# Changes to a minibinder for a Blepharisma stoltei protein-tyrosine-phosphatase

Target, the protein-tyrosine-phosphatase: MYLLDEIEDGLYLGDKEQASQLNLLFKFKITHILIAGTGSGLEPYFSSRFVYKQLPIVDCPSFDILNYFDEATEFIEEAINSGGRVMVHCAQGISRSASIVIAYIMKQRCWNFRKAKLFVQYLHPPTKPNRGFAKQLEIYSRILSIREPASTTKRNASCACTLF

Starting design, an 83-residue minibinder: GVEIRSVTPTILVFEITNRAGQAFVVELTIPRASDMRRALRLLAEMAAAGDTPAGERRKRALARRLFRIGDDIVWDPRPADEQ

Computed backbone of the complex, before any changes:
């Protein structure tokens, strides 16, 4: 009975079939759609109704998805912070879009790749970044841990990694 | 399902299964006793939720809370059921 998997409040992970169904998008009150890829079935079908961002990500281990994680996570952050609800999708909801969502979870929760992937895979069973994306997510986890520990005074768990 | 595998004063090891039948063995390091009690209560609630659509929604909500408890996943073995 799960029509679209919610990963965090207002964040959804899906495939191209789900993204083509206007009734489903309205049911979940989607406002923003992040398309992780180009080509057939990866179209901003309803651009008058939703705020789209499309990233030209190829599901190939050698593709530099790391270069897109900041842009992708910022789109998701801005949407949710404005009260929006975001769907992230690729063709099958397995590798490209799952990698973006894992990157977002790592950033928001200050979790390593293993924990973030397990969390997303529990909630969205098809989750399986390709081997190159998994390596790049490990790199992103280390980048995030280096960037964040010195810059925050916030007490909430949002986007801060504190070193002891 | 949900199965507690071991509990020490600071380490909780449990197994959970998602709606597709994928099983995960999770180790959480939980330094505070109050957080350990809260984690154990969440696991008990997940075990009680059942396999109905409403139960699966509740398990997902409880899992989102459970994963926030503790510092890290200490170890994530790939048991034979993933071979």
């Amino acid at each position: 009975m799960y029509l679209l998997d919610e990963i965090e409040d207002g964040l959804y992970l899906g495939d191209k079939e789900q993204a083509s169904q206007l009734n489903l998008l309205f049911k979940f009150k989607i406002t923003h759609i992040l398309i992780a890829g180009t080509g057939s079935g990866l179209e901003p079908y309803f651009s008058s109704r939703f705020v789209y961002k499309q990233l030209p990500i190829v599901d190939c281990p050698s593709f530099d998805i790391l270069n897109y994680f900041d842009e992708a996570t910022e789109f998701i952050e801005e949407a949710i912070n404005s009260g929006g609800r975001v769907m992230v999708h690729c063709a099958q909801g397995i590798s490209r879009s799952a990698s973006i969502v894992i990157a977002y979870i790592m950033k928001q929760r200050c979790w390593n790749f293993r924990k973030a992937k397990l969390f997303v895979q529990y909630l969205h069973p098809p989750t399986k970044p390709n081997r190159g994306f998994a390596k790049q997510l490990e790199i992103y986890s280390r980048i995030l841990s280096i960037r964040e520990p010195a810059s925050t005074t916030k007490r909430n768990a949002s986007c801060a990694c504190t070193l002891f | 399902g949900v199965e507690i595998r071991s509990v020490t004063p600071t380490i909780l090891v449990f197994e959970i299964t998602n709606r597709a039948g994928q099983a995960f063995v999770v180790e959480l390091t939980i330094p505070r006793a109050s957080d350990m009690r809260r984690a154990l209560r969440l696991l008990a609630e997940m075990a009680a939720a059942g396999d109905t659509p409403a139960g699966e929604r509740r398990k997902r909500a409880l899992a989102r809370r459970l994963f926030r408890i503790g510092d890290d996943i200490v170890w994530d073995p790939r048991p034979a059921d993933e071979q």

The site centres on a target helix carrying Arg114, Lys115, Leu118, Phe119, Gln121, Tyr122 and Leu123. Arg109 and Trp111 lie near one end, Pro125 follows the other, and an acidic strand bearing Asp5, Glu6 and Glu8 runs nearby. The starting binder meets this surface with its second helix, its second and third strands, and the loop joining those strands.

All structures and outcomes here are computed predictions, and none comes from an assay. Each candidate is made from, and compared with, the best design so far, called the parent.

## 1. R60I+D72Y

Binder Arg60, on the second helix, forms a salt bridge with target Asp5 and hydrogen-bonds to the backbones of Glu6 and Leu123. Loop residue Asp72 grazes target Asn112.

The pair is expected to reduce affinity. Ile60 rests against target Tyr2 and Leu123, and Tyr72 finds no lasting partner. The likely cost is the arginine's polar network, which a hydrocarbon side chain cannot supply.

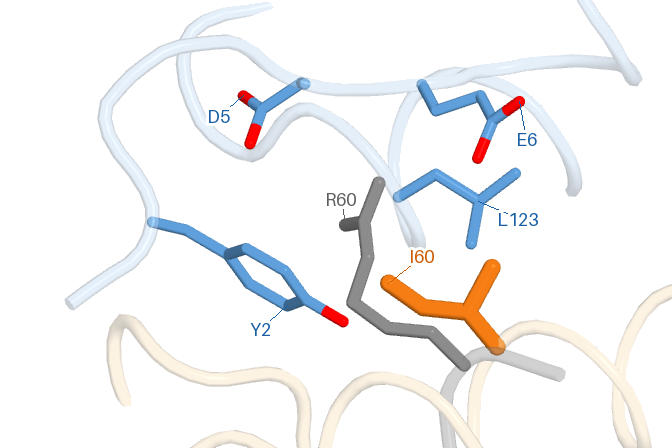
R60I beside target Tyr2, Asp5, Glu6 and Leu123, with the old side chain gray, the new one orange and target residues blue. Here and below, any dashes link polar atoms that lie close in one sampled model; the text goes by what most predictions agree on, which may be fewer bonds.

## 2. N18Y+E56Y+D76Q

Binder Asn18, on the second strand, bonds to the backbone of target Gln121 and touches Tyr122 and Pro125. Helical Glu56 is unengaged, while Asp76 brushes target Arg114 and Leu118.

Predicted affinity drops sharply. Tyr18 keeps the bond but leaves target Tyr122, and Tyr56 reaches target Tyr2. Binder Arg19 and Ala20 both lose target Pro125, suggesting that the added bulk unsettles their loop.

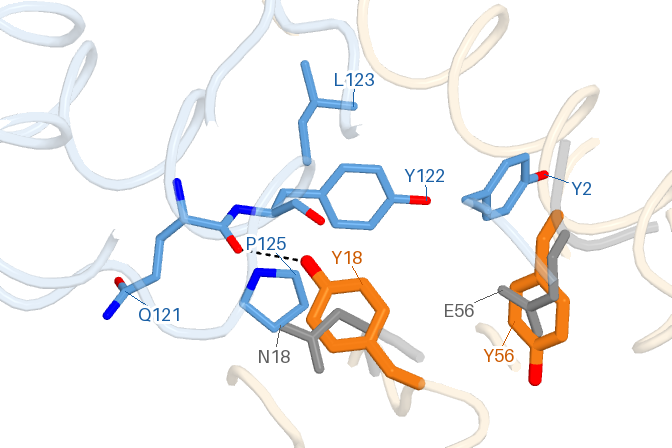
N18Y and E56Y with target Tyr2, Gln121, Tyr122, Leu123 and Pro125.

## 3. A20D+R60K+D71Y

Binder Ala20 sits on target Pro125, Arg60 links target Asp5, Glu6 and Leu123, and loop residue Asp71 just reaches target Lys115.

This candidate is expected to reduce affinity greatly. In a shifted pose, Asp20 still meets target Pro125 and Tyr71 touches target Ala157. Lys60 keeps the salt bridge but neither backbone bond. Positive charge alone may not replace arginine here, though a carboxylate against proline could also be costly.

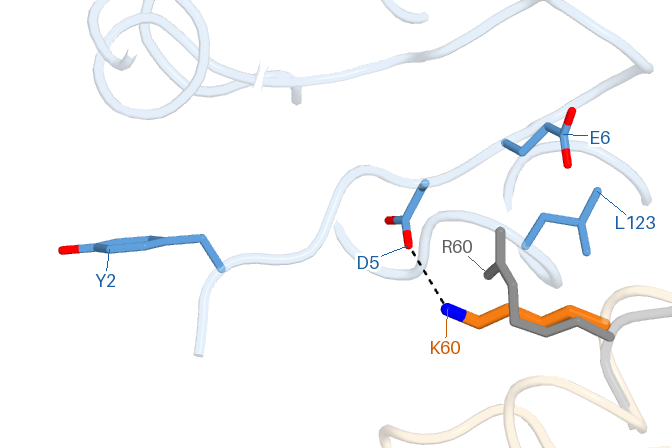
R60K with target Tyr2, Asp5, Glu6 and Leu123.

## 4. F24Y+A63S+R68Q+I69S

Binder Phe24, on the third strand, covers target Leu118, Gln121 and Tyr122. Along the second helix, Ala63 touches target Tyr122, Arg68 pairs with target Glu8 close to Arg109, and Ile69 skims target Lys115.

Lower affinity is predicted. The binder moves, Tyr24 hydrogen-bonds to target Gln121 but leaves Tyr122, and Ser63 keeps its contact. Gln68 bonds to target Phe164 through the backbone, and Ser69 to target Lys115 and Thr162. These gains apparently fail to repay the lost salt bridge and aromatic packing.

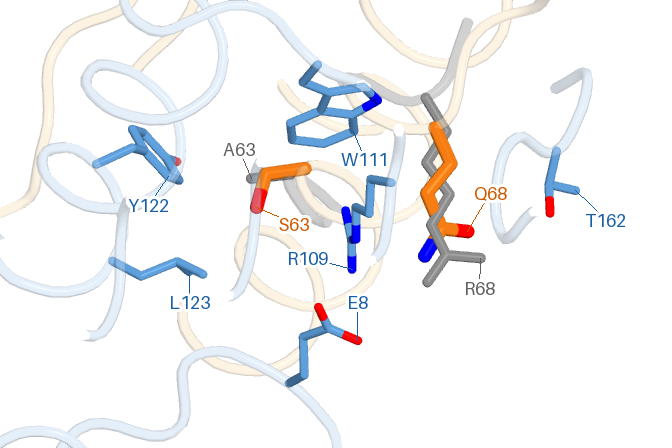
R68Q and A63S with target Glu8, Arg109, Tyr122 and Thr162.

## 5. F67Y+R78K

Binder Phe67, on the second helix, nestles among target Trp111, Leu118 and Phe119, its backbone bonded to Lys115. Arg78, on the fourth strand, has no stable contact.

The changes are expected to reduce affinity. The pose moves, and Tyr67 retains only Phe119 from that cluster, its backbone now bonded to target Arg109. The added hydroxyl probably suits this nonpolar spot poorly.

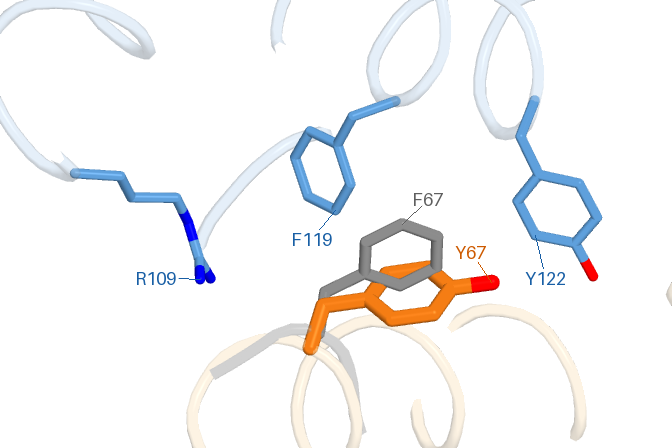
F67Y with target Arg109, Phe119 and Tyr122, the old binder overlaid on the new pose.

## 6. F67Y+D76A

The same change to binder Phe67 now accompanies trimming of Asp76, which lies at the fringe of target Arg114 and Leu118.

Expected affinity falls. Tyr67 again loses target Trp111 and Leu118 in a shifted pose, while Ala76 stays peripheral. The same loss with different companions points to the tyrosine, although it is never tested alone.

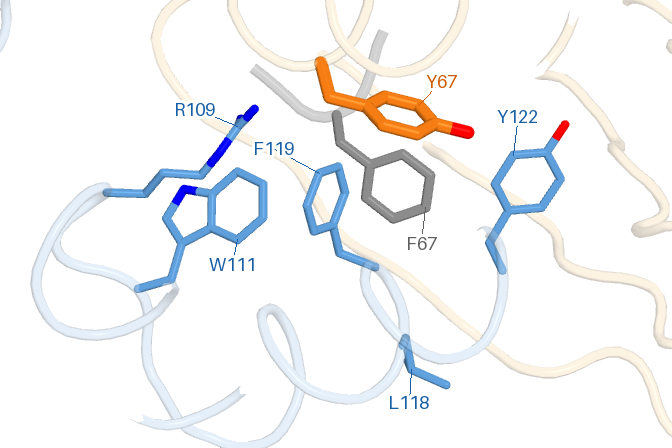
F67Y with target Arg109, Trp111, Leu118, Phe119 and Tyr122.

## 7. Q22K+F24I+W75R

Binder Gln22 touches target Pro125 and bonds to its backbone. Phe24 spans target Leu118, Gln121 and Tyr122, and Trp75 grazes target Arg114.

Affinity is expected to stay about level, and the parent is retained. Ile24 reaches the same partners as phenylalanine, so an aliphatic side chain seems able to serve. Lys22 and Arg75 make no lasting contact, and binder Asn18 loses its bond to target Gln121, with little net effect.

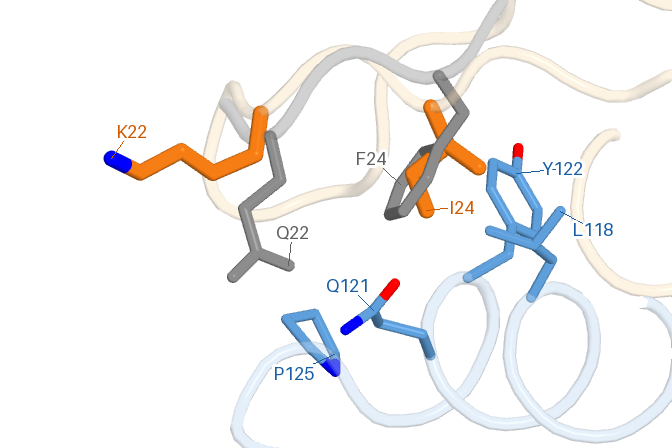
F24I and Q22K with target Leu118, Gln121, Tyr122 and Pro125.

## 8. F24W+R64L+F67V

Binder Arg64, on the second helix, pairs with target Glu6 and lies across Phe119 and Leu123. It changes along with both phenylalanines that touch target Leu118.

A large reduction in affinity is expected. Trp24 keeps its partners, Leu64 holds only target Phe119, and Val67 exchanges packing on target Leu118 for Lys115. The binder shifts, and its Arg60 loses target Asp5. Losing salt bridges to the acidic strand is a plausible cause.

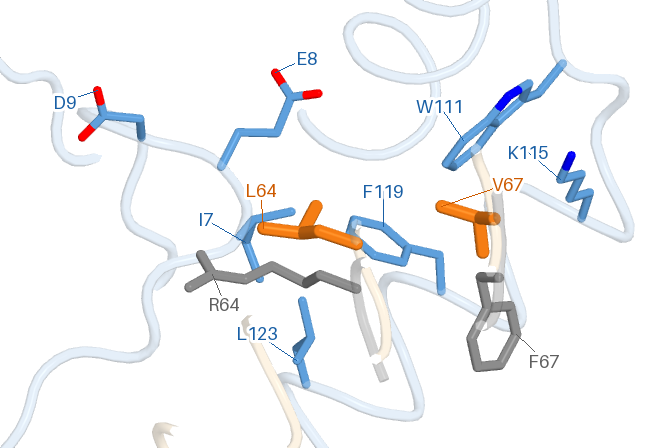
R64L and F67V with target Glu8, Trp111, Lys115, Phe119 and Leu123.

## 9. T17R+A63Y+D72E

Binder Ala63 offers only a methyl group to target Tyr122. Thr17, on the second strand, brushes the same residue, and Asp72 brushes target Asn112.

This combination is expected to enhance affinity and becomes the parent. Tyr63 spreads over target Phe119, Tyr122 and Leu123 and bonds to the Leu118 backbone. Arg17 and Glu72 add no contacts, so the ring is the likeliest contributor. In the shifted pose, binder Arg60 loses target Asp5, while Arg64 gains a bond to the backbone of target Glu6.

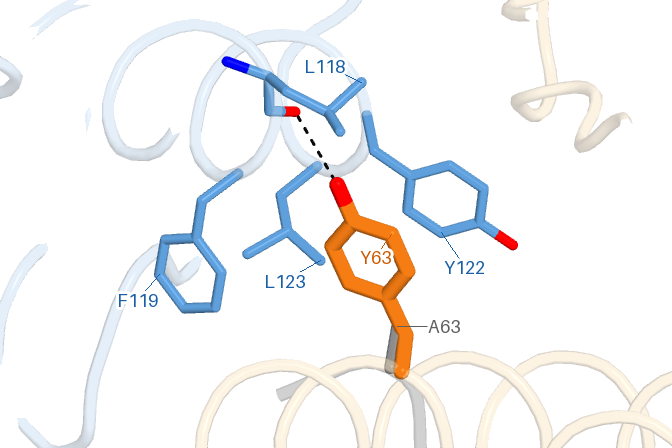
A63Y with target Leu118, Phe119, Tyr122 and Leu123.

## 10. R68F+W75Y

In the new parent, binder Arg68 lies against target Arg109 despite their like charges. Trp75, on the fourth strand, rests on target Lys115 and Leu118.

The pair is expected to reduce affinity substantially. Phe68 meets target Arg109 and Trp111, but Tyr75 disengages, and binder Asp76 and Pro77 both lose target Arg114. Loosening of the fourth strand may outweigh any relief from charge repulsion.

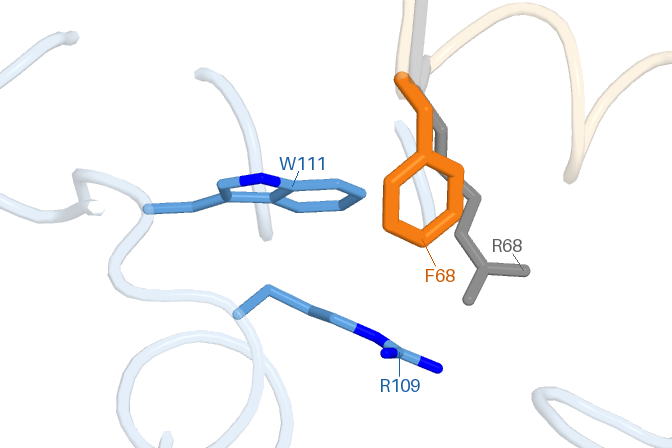
R68F with target Arg109 and Trp111.

## 11. R64L+R68A

Binder Arg64 now bonds to the backbone of target Glu6 and touches Phe119, while Arg68 adjoins target Arg109.

Modelled affinity is much lower. Leu64 settles among target Arg109, Trp111 and Phe119, and Ala68 has no steady partner. As the pose moves, binder Tyr63 loses its backbone bond and target Leu123. Arg64 may help position the helix through a polar link that leucine cannot make.

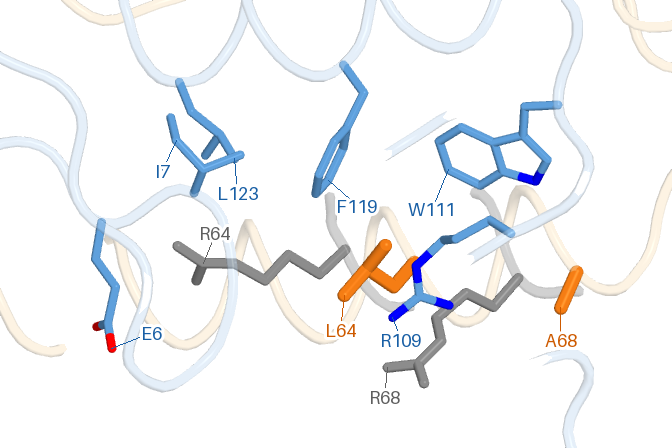
R64L and R68A with target Glu6, Arg109, Trp111 and Phe119.

## 12. R19M+R32V+Y63M+R64M

Binder loop residue Arg19 pairs with target Asp5, bonds to the Leu123 backbone and touches Pro125. Binder Arg32 is unengaged, Tyr63 covers the target helix, and Arg64 holds target Glu6 and Phe119.

Together these are expected to reduce affinity markedly. The binder shifts, with Met19 and Val32 making no stable contact. Met63 keeps target Phe119 and Tyr122, and Met64 touches target Glu8, Arg109 and Phe119. The methionines lose the old hydrogen bonds, which probably matters more than their remaining packing.

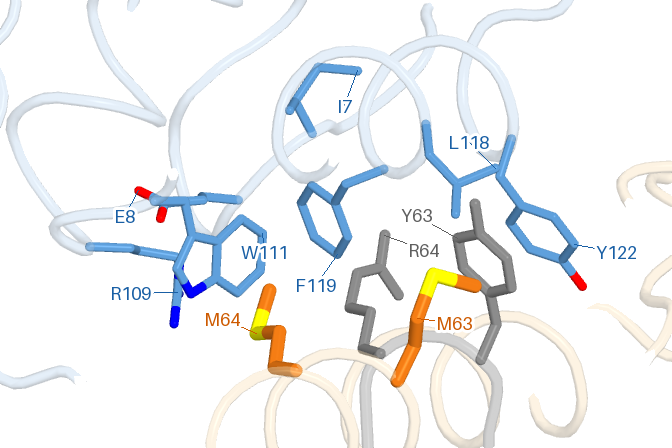
R64M and Y63M with target Glu8, Arg109, Leu118, Phe119 and Tyr122.

## 13. I11T+K59R+R60Q+P77V

Binder Ile11 has no target partner, Lys59 grazes target Tyr122, and Arg60 now only touches target Leu123. Pro77, on the fourth strand, contacts target Arg114 and Leu118, with a backbone bond to the former.

Higher affinity is expected, and all four changes carry forward. Val77 lies on target Lys115 and Leu118, Gln60 keeps target Leu123, and Thr11 and Arg59 add no contacts. Binder Phe24 regains target Tyr122. Valine may suit the strand better than proline, and Arg60 is probably dispensable once its salt bridge is gone, but no change is isolated.

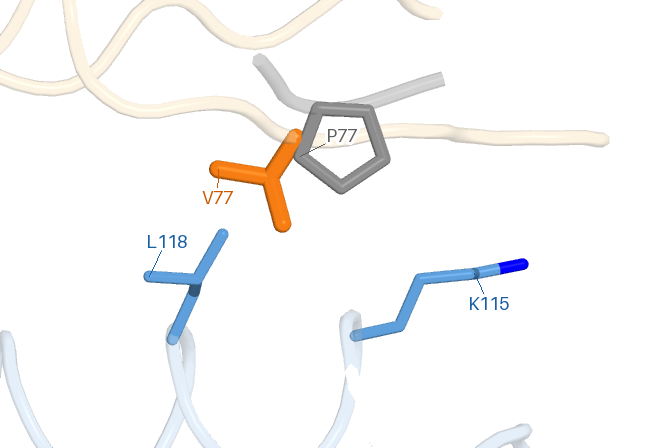
P77V with target Lys115 and Leu118, the old binder overlaid on the new pose.

## 14. R19K+F24L+M46E

Binder Arg19 holds target Asp5, Leu123 and Pro125, and Phe24 covers target Leu118, Gln121 and Tyr122. Met46, on the first helix, only skims target Tyr122.

A steep loss of affinity is predicted. The binder cannot be placed reliably, so contacts cannot explain the result.

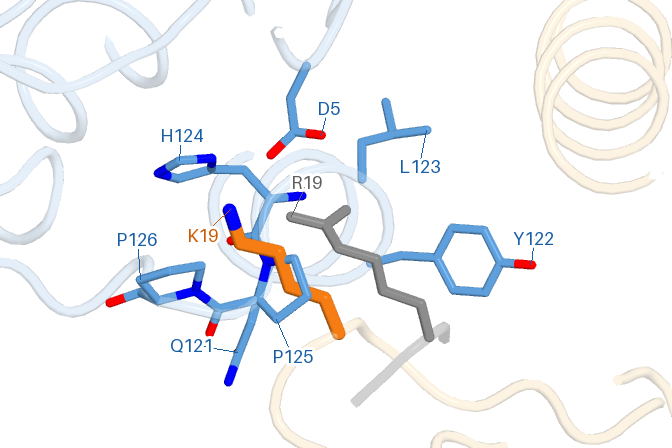
R19K with target Asp5, Leu123 and Pro125, the candidate overlaid on the parent's pose.

## 15. M46D+F67Q+P79V

Binder Met46 borders target Tyr122, Phe67 rests on target Trp111 and Phe119, and Pro79 touches target Leu118.

The candidate is expected to reduce affinity severely. Gln67 loses target Trp111, Val79 keeps its contact, and Asp46 has none. The missing ring is a likely cause, although an acid at position 46, shared with the previous candidate, could disturb the binder itself.

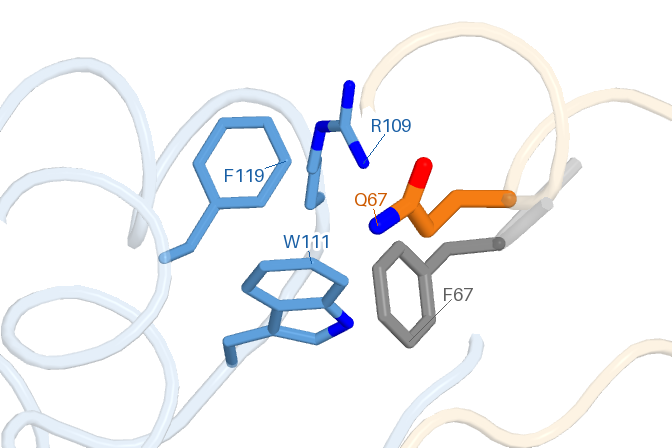
F67Q with target Arg109, Trp111 and Phe119.

## 16. N18S+F24V+P79N+E82D

Binder Asn18 and Phe24 together cover target Leu118, Gln121, Tyr122 and Pro125. Pro79 also touches target Leu118, and Glu82, near the binder's end, pairs with target Arg114.

Expected affinity falls far below the parent's. Ser18 keeps only target Pro125 and Val24 only target Leu118, while Asn79 and Asp82 disengage. The smaller side chains at 18 and 24 seem too short to cover the target helix.

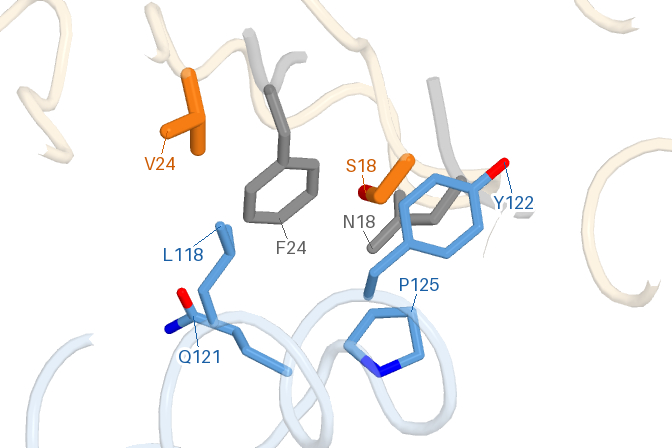
N18S and F24V with target Leu118, Gln121, Tyr122 and Pro125.

## 17. G70S+V74D

Neither binder Gly70, in a loop, nor Val74, on the fourth strand, has a lasting target contact.

The pair is expected to enhance affinity and becomes the parent. Asp74 forms a salt bridge with target Lys115, while Ser70 stays unengaged. Binder Tyr63 gains a bond to the backbone of target Phe119, and the Phe67 backbone gains one to target Arg109. The new charge pair is the likeliest reason, though serine might also steady the loop.

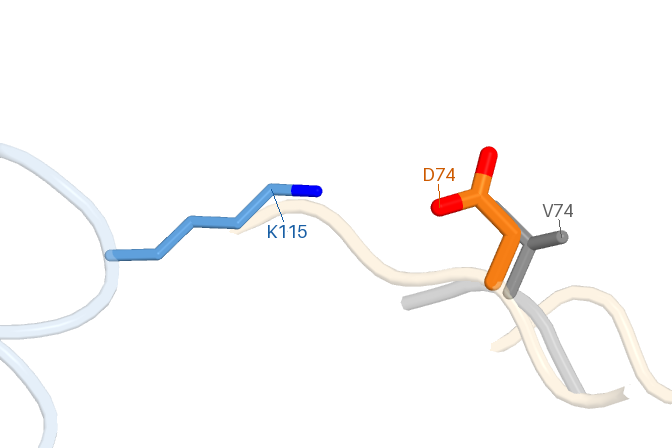
V74D with target Lys115.

## 18. F24N+E27L+E45R+R65E

Binder Phe24 lies over target Leu118, Gln121 and Tyr122. The binder's Glu27, Glu45 and Arg65 have no steady target partners.

These changes are expected to reduce affinity greatly. Asn24 touches target Leu118 and hydrogen-bonds to Gln121 but loses Tyr122, and binder Tyr63 loses its backbone bond. Reduced nonpolar coverage probably contributes. The other three positions remain unengaged, though their altered charges could act indirectly.

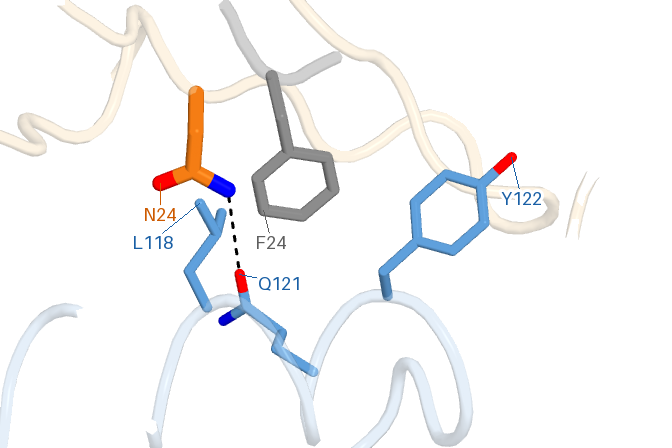
F24N with target Leu118, Gln121 and Tyr122.

## The resulting design and what the target wants

The best design overall is candidate 17: GVEIRSVTPTTLVFEIRNRAGQAFVVELTIPRASDMRRALRLLAEMAAAGDTPAGERRRQALYRRLFRISDEIDWDVRPADEQ

It carries I11T+T17R+K59R+R60Q+A63Y+G70S+D72E+V74D+P77V. Its predicted affinity is far above the starting design's, and its interface is modelled with confidence.

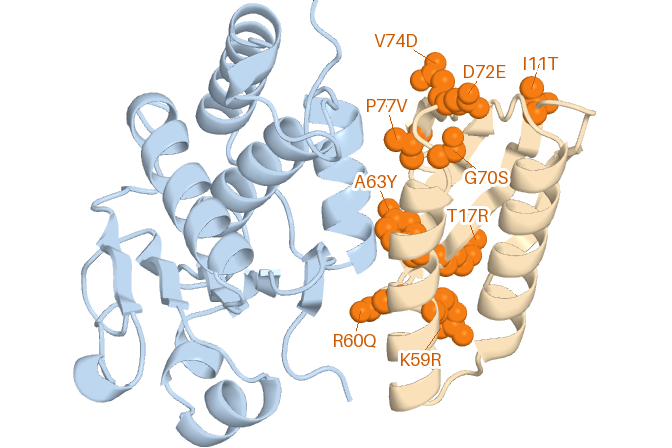
The whole final complex, with the target pale blue, the binder pale orange and side chains that differ from the start as orange spheres.

The predictions favor broad nonpolar coverage of the target helix with polar links on either side, though grouped changes make each preference an inference. At the centre, they favor binder Tyr63 over target Phe119, Tyr122 and Leu123, and binder Phe67 against target Trp111 and Phe119. Binder position 24 suits a hydrophobic side chain reaching target Leu118, Gln121 and Tyr122. Phenylalanine serves and isoleucine appears tolerated, whereas candidates with leucine, tryptophan, valine, tyrosine or asparagine fare worse.

Toward the acidic strand, the predictions favor binder arginines at 19, 64 and 68, paired with target Asp5, Glu6 and Glu8. Binder position 60 accepts glutamine once the pose no longer uses its salt bridge. Binder Asn18, Ala20 and Gln22 gather around target Pro125. Opposite target Lys115 and Arg114, the favored fourth strand offers Asp74 and Asp76 for salt bridges, with Trp75, Val77 and Pro79 for packing.

The predictions disfavor a hydroxyl or amide at binder position 67, nonpolar replacements for the interface arginines, and changes that unsettle the loop around target Pro125 or detach the fourth strand. Acids at binder position 46 are also suspect, on weaker evidence.